# Sequence variation in a nanobody against a stress-response A/B barrel domain protein

The target is a stress-response A/B barrel domain-containing protein from Roseivirga; the chain used here may be one domain of it. The binder is a nanobody of 118 residues, whose three variable loops are called CDR1, CDR2 and CDR3.

Target sequence: MTGCQANVSDNAATVVSVSEEKRLENPFVHTAYFWFKESATTQQIEDFKESAKRLAEIETVKFFHAGEPAPTTREVIENTYDYAVVFHFKDLEAQEFYQKAPLHIQMIEDHSEIWERVMVTDISNN

Starting binder sequence: EVQLQASGGGLVQPGGSLRLSCAASGIRLKKYDVSWYRQAPGKQREVVATIYKDGSTNYQDSVEGRFTISRDMAKNTVYLQMNSLKPEDTAVYFCNARFVKFPELDYWGQGTQVTVSS

Structure prediction before any mutation:
């Protein structure tokens, strides 16, 4: 849409370096899918979502996206989960740092009681 | 970093008492099942006492009535009071914190030596 993003200069004094931090070329992609217990209240779910979004503050997280299943219907689509979070890391070591981060541990401690099921996929940064 | 720091071991005569402490940082022990294990030379590590998240406790038969597991949530610490100690209680004692639903949240302290002899 706008040309200003495409023409960000790589001058020595460049304040913004779009190409260096905009997208990892080969990220380690960590995705978690959550199914909530039937007993989970609306407030409990919202508190979990807020806590999960704060995980993006962990220093090794390079990209974060979270949301509910899209309204797609093909048979091969897994759309029975309630919420999903997607992270990009530089590599496995960065993901392991995230696993040990206080925010991550605290999120599990505070909110795992409402999770009926969790499924995780990891795509290598090869 | 999560750390469990076990302390309070030592040398004691039969019939004596010791109190072991397991202080945690990086996790809130009230959310975990916390156990004391012991390992004597040449034997497998065995659970001695557990305090569950809900506050209930369980003891190995050989220590029930002599040992008491307890916790201080303000200090984020679990204790093992060991009374009427016997030579067969001689072992390295370890504390463990385990989050039932997420087994990757399973942490061990370093051991503290308890020696019961005259």
């Amino acid at each position: 849409m706008t040309g200003c993003q495409a023409n960000v200069s790589d001058n020595a004094a460049t304040v913004v370096s779009v190409s260096e931090e905009k997208r990892l070329e080969n990220p380690f992609v960590h995705t978690a899918y959550f199914w909530f217990k039937e007993s989970a209240t609306t407030q409990q779910i919202e508190d979990f979502k807020e806590s999960a979004k704060r995980l993006a503050e962990i220093e090794t997280v390079k990209f974060f996206h979270a949301g509910e299943p899209a309204p797609t219907t093909r048979e091969v689509i897994e759309n029975t989960y309630d919420y999903a979070v997607v992270f990009h890391f530089k590599d496995l070591e960065a993901q392991e740092f995230y696993q040990k981060a206080p925010l991550h541990i605290q999120m599990i401690e505070d909110h795992s009681e409402i999770w009926e099921r969790v499924m995780v996929t990891d795509i290598s940064n090869n | 970093e999560v750390q469990l720091q076990a302390s309070g071991g030592g040398l004691v005569q039969p019939g004596g008492s010791l109190r072991l402490s397991c202080a945690a940082s990086g996790i809130r022990l009230k959310k975990y099942d916390v156990s004391w294990y012991r390992q004597a030379p040449g034997k497998q590590r065995e659970v001695v006492a557990t305090i569950y998240k809900d506050g209930s406790t369980n003891y190995q038969d050989s220590v029930e009535g002599r040992f008491t597991i307890s916790r201080d949530m303000a200090k984020n610490t679990v204790y093992l009071q060991m009374n009427s100690l016997k030579p067969e209680d001689t072992a390295v004692y370890f504390c463990n914190a385990r989050f039932v639903k997420f087994p990757e949240l399973d942490y061990w302290g370093q051991g503290t030596q308890v020696t019961v002899s005259s």

All structures and effects described here are computed, not measured: each mutant is judged by comparing its modelled interface with that of its parent. Whether any of these proteins binds in reality is unknown. The parent sequence is the best-ranked design so far, and it is replaced only when a mutant ranks above it.

In the starting model, the binder sits on a target surface made of helix residues such as I108, E109, D110 and S112, together with W115 and K37 from loops. CDR1 covers the acidic part. The binder's R28 forms salt bridges with the target's E109 and D110 and a hydrogen bond from its backbone to E109, while the binder's K31 and Y32 also lie against E109, Y32 with a hydrogen bond. CDR3 covers the greasier part. Its F99 rests on I108, E109 and S112, its F102 on I108 and W115, and its L105 on I108. The binder's K101 hydrogen-bonds to the backbone of S112 and W115, but lies close to K37, which has the same charge. CDR2 makes no steady contact.

1. The R28N + F99L mutation is predicted to compromise affinity for the target. In the parent sequence, R28 (CDR1) pairs its positive charge with the target's E109 and D110, and F99 (CDR3) packs against I108, E109 and S112. The mutant's contacts at both positions are too uncertain to read. Asparagine carries no charge, so the salt bridges cannot survive, which probably contributes; leucine also gives up the aromatic ring. The two effects cannot be separated here. The parent sequence is unchanged.

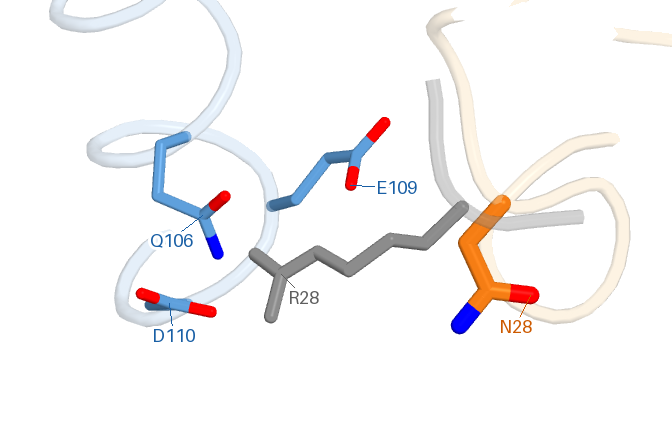
R28N, with the target's Q106, E109 and D110; the old side chain is gray, the new one orange and the target's residues blue. Throughout, dashed lines are the polar contacts of just the one model drawn; the discussion ignores those that don't recur across predictions.

2. Basically, F99Y pushes predicted binding downward. This substitution tests F99 alone, at the CDR3 position that packs on the target's I108, E109 and S112. Tyrosine keeps the ring and adds one hydroxyl group, yet the model no longer places the side chain with confidence. A likely reason is that the added polar group is poorly suited to a contact that includes the greasy I108. The starting design remains the parent sequence.

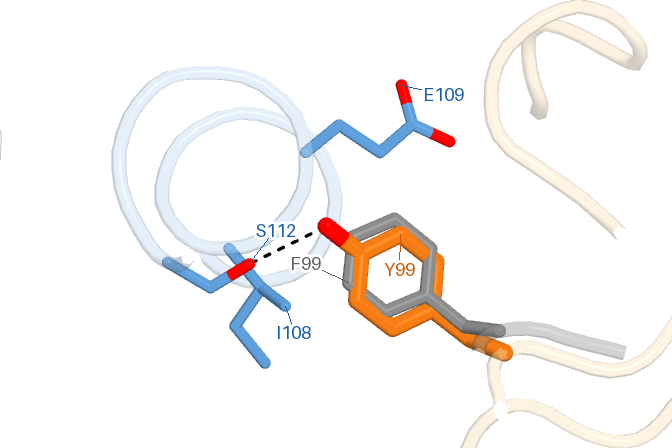
F99Y, with the target's I108, E109 and S112.

3. The Y52T substitution greatly enhances predicted affinity for the target. Residue 52 lies in CDR2, and neither the old tyrosine nor the new threonine makes a steady contact with the target. Threonine is much smaller and has no ring, but the contacts do not explain why that helps, and any effect must be indirect. The lesson is that a position outside the direct interface can still matter to the prediction. Y52T is carried forward, and the mutant becomes the parent sequence.

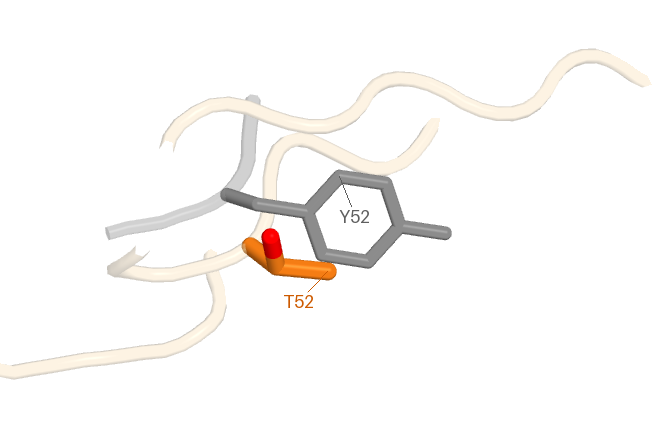
Y52T, where no target residue is close enough to be drawn.

4. Introduced into this binder, E104I is predicted to be a setback for binding. E104, in CDR3, has only a marginal contact with the target's Q99, and isoleucine has no steady contact at all. The neighbouring P103 of the binder gains packing on I108, so the mutant acquires a greasy contact and still ranks lower. The substitution exchanges a charged side chain for a greasy one, but the listed contacts do not show why this costs binding. E104 is retained in the parent sequence.

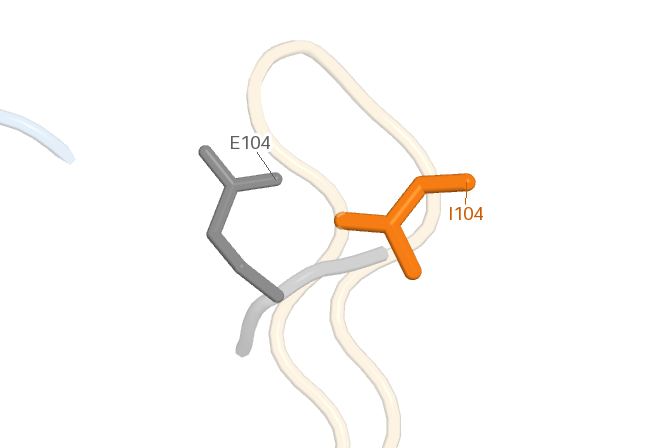
E104I, with the old binder laid onto the new pose; no target residue is close enough to be drawn.

5. Predicted binding of this binder to the target, given K101M + Y107V, drops sharply. Both positions are in CDR3. K101 sits near the target's K37, an apparently unfavourable pairing of like charges, and methionine removes that charge while packing on W115 and V118. Y107 only grazes I105, and valine loses even that. Elsewhere, the binder's F99 no longer packs on E109. The new greasy contacts evidently do not make up for what is lost, though the pair does not reveal which substitution does the damage. The parent sequence keeps K101 and Y107.

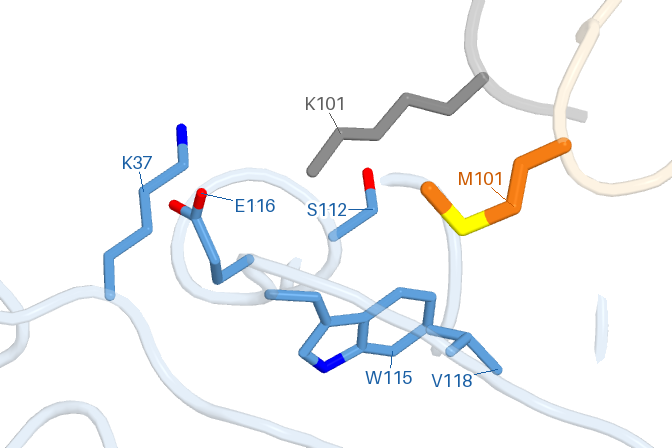
K101M, with the target's K37, S112, W115, E116 and V118.

6. The K53E mutation is predicted to compromise affinity for the target severely. K53 is a CDR2 residue with no steady contact in the parent sequence, and the glutamate that replaces it is not placed with confidence. The substitution turns a positive charge into a negative one. Since the target surface under the neighbouring CDR1 is acidic, with E109 and D110, repulsion at longer range is a plausible cause, though no direct contact demonstrates it. K53 stays.

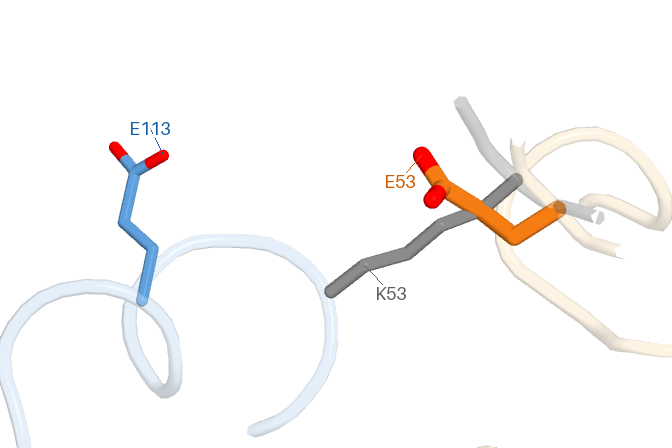
K53E, with the target's E113.

7. Basically, F99G + K101L pushes predicted binding steeply downward. The parent's F99 packs on the target's I108, E109 and S112, while K101 lies near K37. Neither replacement has a contact that can be read reliably. Glycine has no side chain, so the packing made by the F99 ring has to disappear, and this probably accounts for part of the loss. Leucine removes the like charge beside K37 without rescuing the mutant, but its own share remains unknown. The parent sequence does not change.

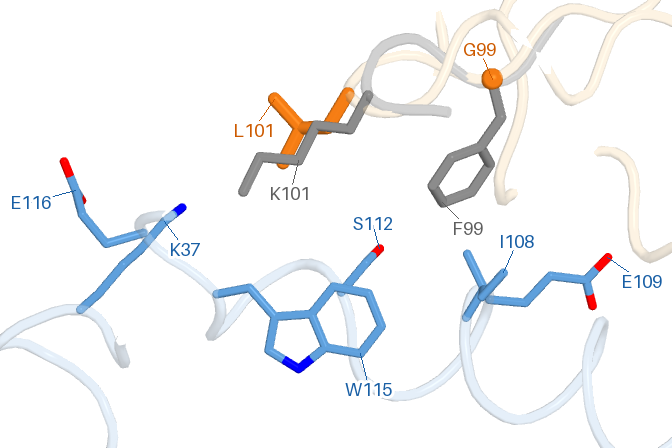
F99G + K101L, laid onto the earlier design's pose, with the target's K37, I108, E109, S112, W115 and E116.

8. The K31I substitution strongly reduces predicted affinity for the target. In the current parent, the side chain of K31 (CDR1) hydrogen-bonds to the backbone of the target's E109 and packs on the same residue. Isoleucine can do neither job in the same way: it has no hydrogen-bonding group in its side chain and no charge to set against the acid. Its position in the model is also uncertain. Loss of that polar contact is the simplest inference. K31 is retained.

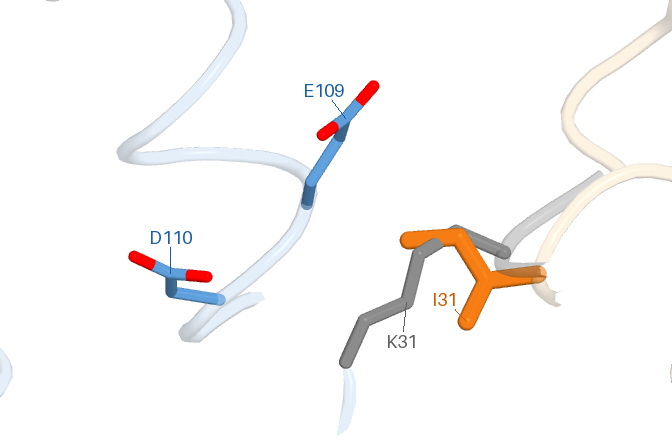
K31I, with the target's E109 and D110.

9. Introduced into this binder, F102L + Y107A is predicted to be a serious setback for binding. F102, in CDR3, packs on the target's I108 and W115, and Y107 touches I105 lightly. The model gives no dependable contacts for either new residue. Both substitutions remove an aromatic ring, and alanine is much smaller than tyrosine, so reduced packing is a reasonable explanation. How the loss divides between the two positions cannot be told. Both aromatic residues remain in the parent sequence.

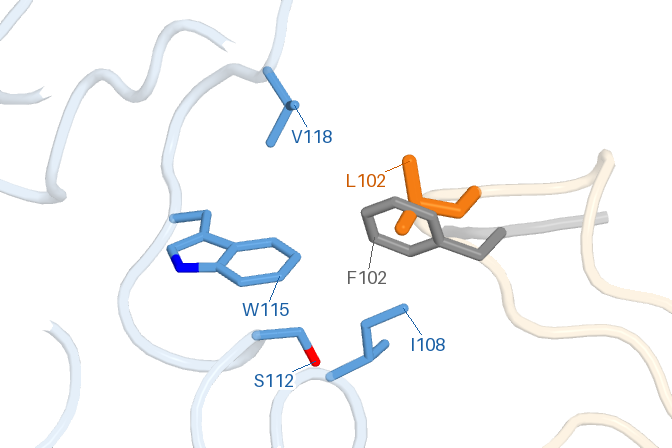
F102L, with the target's I108, S112, W115 and V118.

10. Predicted binding of this binder to the target, given Y32N + K53Q, drops sharply. Y32, in CDR1, both hydrogen-bonds to and packs on the target's E109; K53, in CDR2, has no steady contact. The new side chains cannot be placed reliably. Asparagine is polar but smaller and lacks the ring, so the packing on E109 probably suffers. Glutamine removes the positive charge of K53, which may add to the loss. The parent sequence keeps both residues.

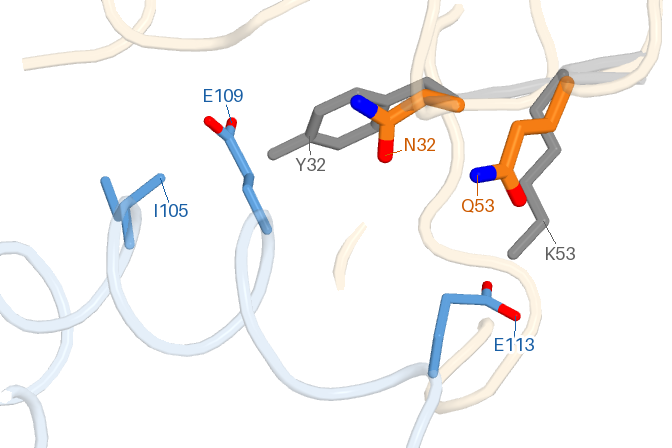
Y32N + K53Q, laid onto the earlier design's pose, with the target's I105, E109 and E113.

11. The K101R + L105I mutation is predicted to compromise affinity for the target heavily. Both substitutions are conservative and both are in CDR3. Arginine keeps the positive charge near the target's K37 in a larger side chain, while isoleucine keeps the greasy character of L105, which packs on I108, but changes its shape. Contacts at both positions become uncertain. The result suggests that shape matters here as well as charge or greasiness, without showing at which position. The parent sequence stands.

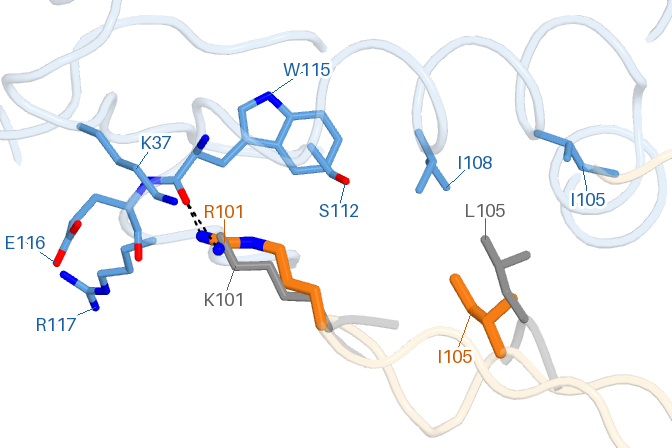
K101R + L105I, with the target's K37, I105, I108, S112, W115, E116 and R117.

12. Basically, P103F + Y107F pushes predicted binding upward. P103, in CDR3, has no steady contact in the parent, whereas F103 packs on the target's F34, I108, W115 and V118. Y107 only brushes I105, whereas F107 packs on it. The binder's F102 also gains contacts with E116 and R117, while F99 loses its packing on E109. Larger greasy contact is the likely reason for the gain, but the two substitutions are not tested apart. Both are carried forward in the new parent sequence.

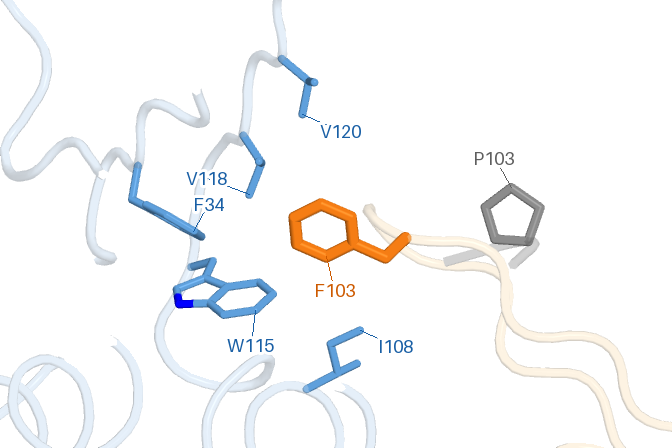
P103F, with the old binder laid onto the new pose and the target's F34, I108, W115, V118 and V120.

13. The K31F substitution enhances predicted affinity for the target. In the parent, K31 packs on the target's E109 and its side chain hydrogen-bonds to the backbone there. Phenylalanine gives up the hydrogen bond and the positive charge but still packs on E109. Isoleucine, also greasy, fared badly here in an earlier parent, so greasiness alone is not enough; the larger, aromatic side chain may be what suits the site. K31F joins the parent sequence.

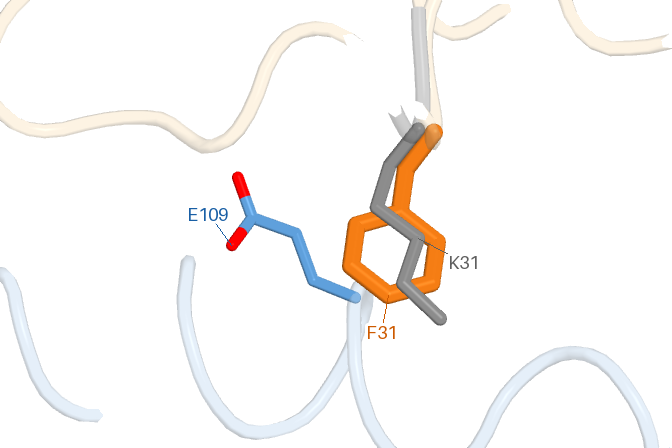
K31F, with the target's E109.

14. Introduced into this binder, I27T is predicted to be a setback for binding. I27, at the start of CDR1, makes slight contact with the target's I105 and E109. Threonine gains a hydrogen bond to E109, yet the mutant ranks lower. Threonine is smaller and more polar than isoleucine, so a loss of greasy surface near I105 may outweigh the new bond. A hydrogen bond added in a model is therefore no guarantee of a better prediction. I27 remains in the parent sequence.

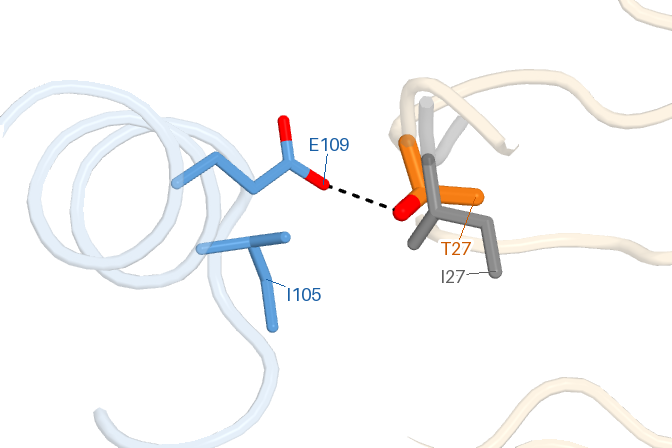
I27T, with the target's I105 and E109.

15. Predicted binding of this binder to the target, given R28K + F102Y, drops sharply. K28 keeps the backbone hydrogen bond to the target's E109 but loses the packing on E109 and the salt bridges with E109 and D110. Y102 retains the packing of F102 on W115, E116, R117 and V118, and its side chain gains hydrogen bonds to the backbone of W115 and E116. The binder's F103 also packs on H104. The lost salt bridges are the likelier cause, but the pair leaves this unproven. Neither substitution is kept.

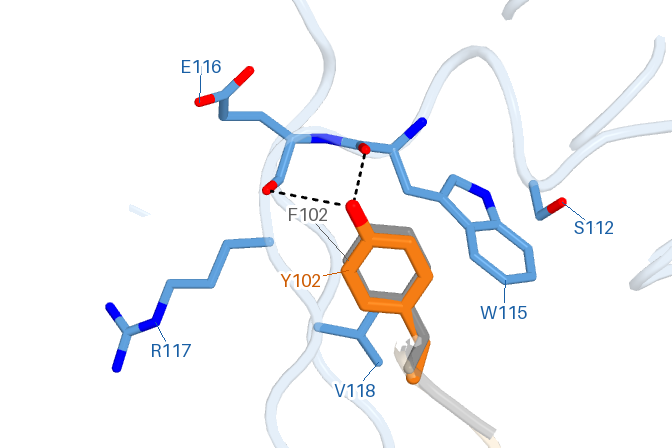
F102Y, with the target's S112, W115, E116, R117 and V118.

16. The I27P + Y32E mutation is predicted to compromise affinity for the target severely. In the parent, I27 lies lightly against the target's I105 and E109, and Y32 hydrogen-bonds to and packs on E109. The model places neither replacement with confidence. Glutamate puts a negative charge where the binder faces an acidic residue, so repulsion is a sensible inference. Proline may also disturb the loop, and its contribution cannot be isolated. The parent sequence keeps I27 and Y32.

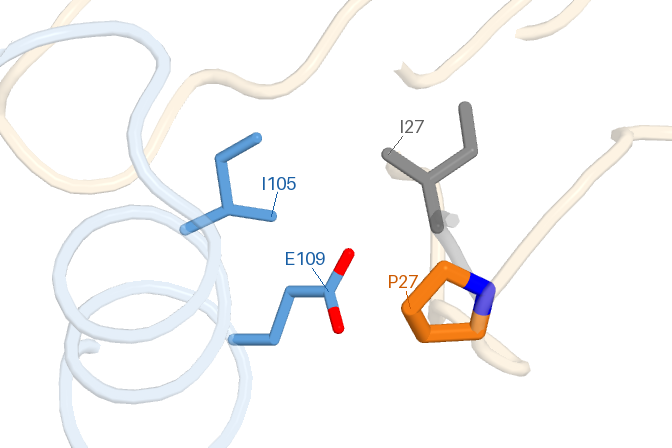
I27P, laid onto the earlier design's pose, with the target's I105 and E109.

17. Basically, F31T pushes predicted binding downward. F31, in CDR1, packs on the target's E109, and T31 is modelled against the same residue. The type of contact is thus unchanged, but threonine is smaller and has no ring, so it probably offers less surface to E109. This agrees with the gain seen when phenylalanine entered this position. F31 is retained in the parent sequence.

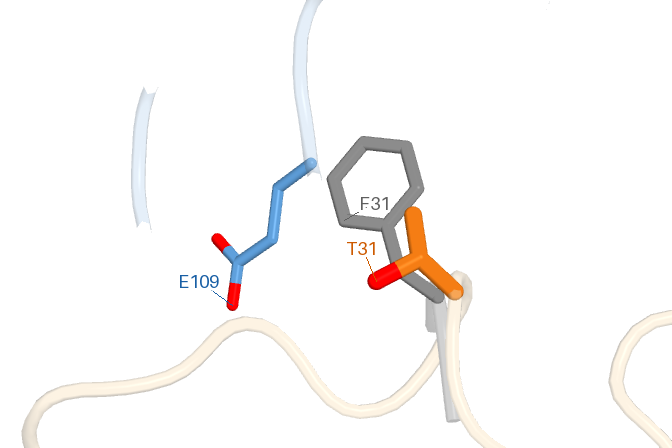
F31T, with the target's E109.

The best-ranked design overall is the parent sequence left after the K31F step. It differs from the starting design by Y52T, P103F, Y107F and K31F, and its predicted binding is far better than that of the start.

Best design sequence: EVQLQASGGGLVQPGGSLRLSCAASGIRLKFYDVSWYRQAPGKQREVVATITKDGSTNYQDSVEGRFTISRDMAKNTVYLQMNSLKPEDTAVYFCNARFVKFFELDFWGQGTQVTVSS

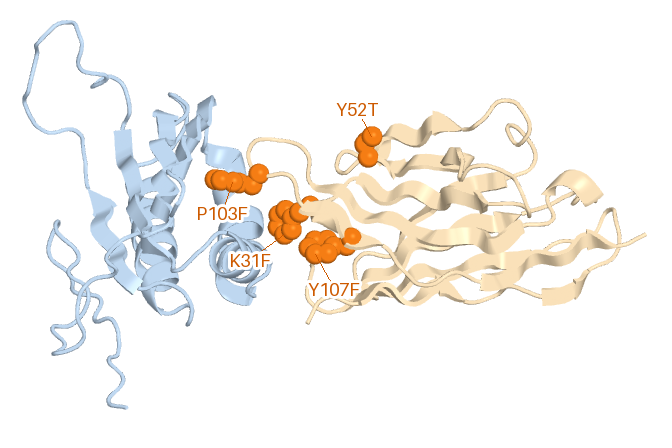
The whole complex, with the target in pale blue, the binder in pale orange, and the side chains that differ from the start as orange spheres.

**What this target wants from a binder**

The predictions favor a binder that meets two kinds of surface. Against the acidic E109 and D110, they favor an arginine at binder position 28, which forms salt bridges there; asparagine and lysine both appear in weaker mutants, although each came with a second substitution. Beside it, a large aromatic residue suits position 31: phenylalanine ranks above lysine and threonine, and isoleucine fails in an earlier parent. Tyrosine at 32 offers both packing and a hydrogen bond to E109, and its replacements, again tested only in pairs, rank far lower. Isoleucine at 27 is preferred to threonine.

Against the greasier patch around F34, I108, W115 and V118, the predictions favor aromatic residues in CDR3. Phenylalanine is preferred to tyrosine at 99, and the evidence for keeping it at 102 is consistent but comes only from pairs. Phenylalanines at 103 and 107 help as a pair. Leucine at 105 packs on I108, and its one replacement was tested alongside a change at 101.

Some positions resist simple reading. K101 lies near the like-charged K37, yet methionine, leucine and arginine all appear in far weaker mutants, each with a partner substitution. Threonine at 52 helps without touching the target, and E104 is better left alone although its contact is marginal. The clearest things to avoid are a negative charge at 53, a small side chain at 31, and the assumption that one more hydrogen bond or greasy contact must improve the prediction.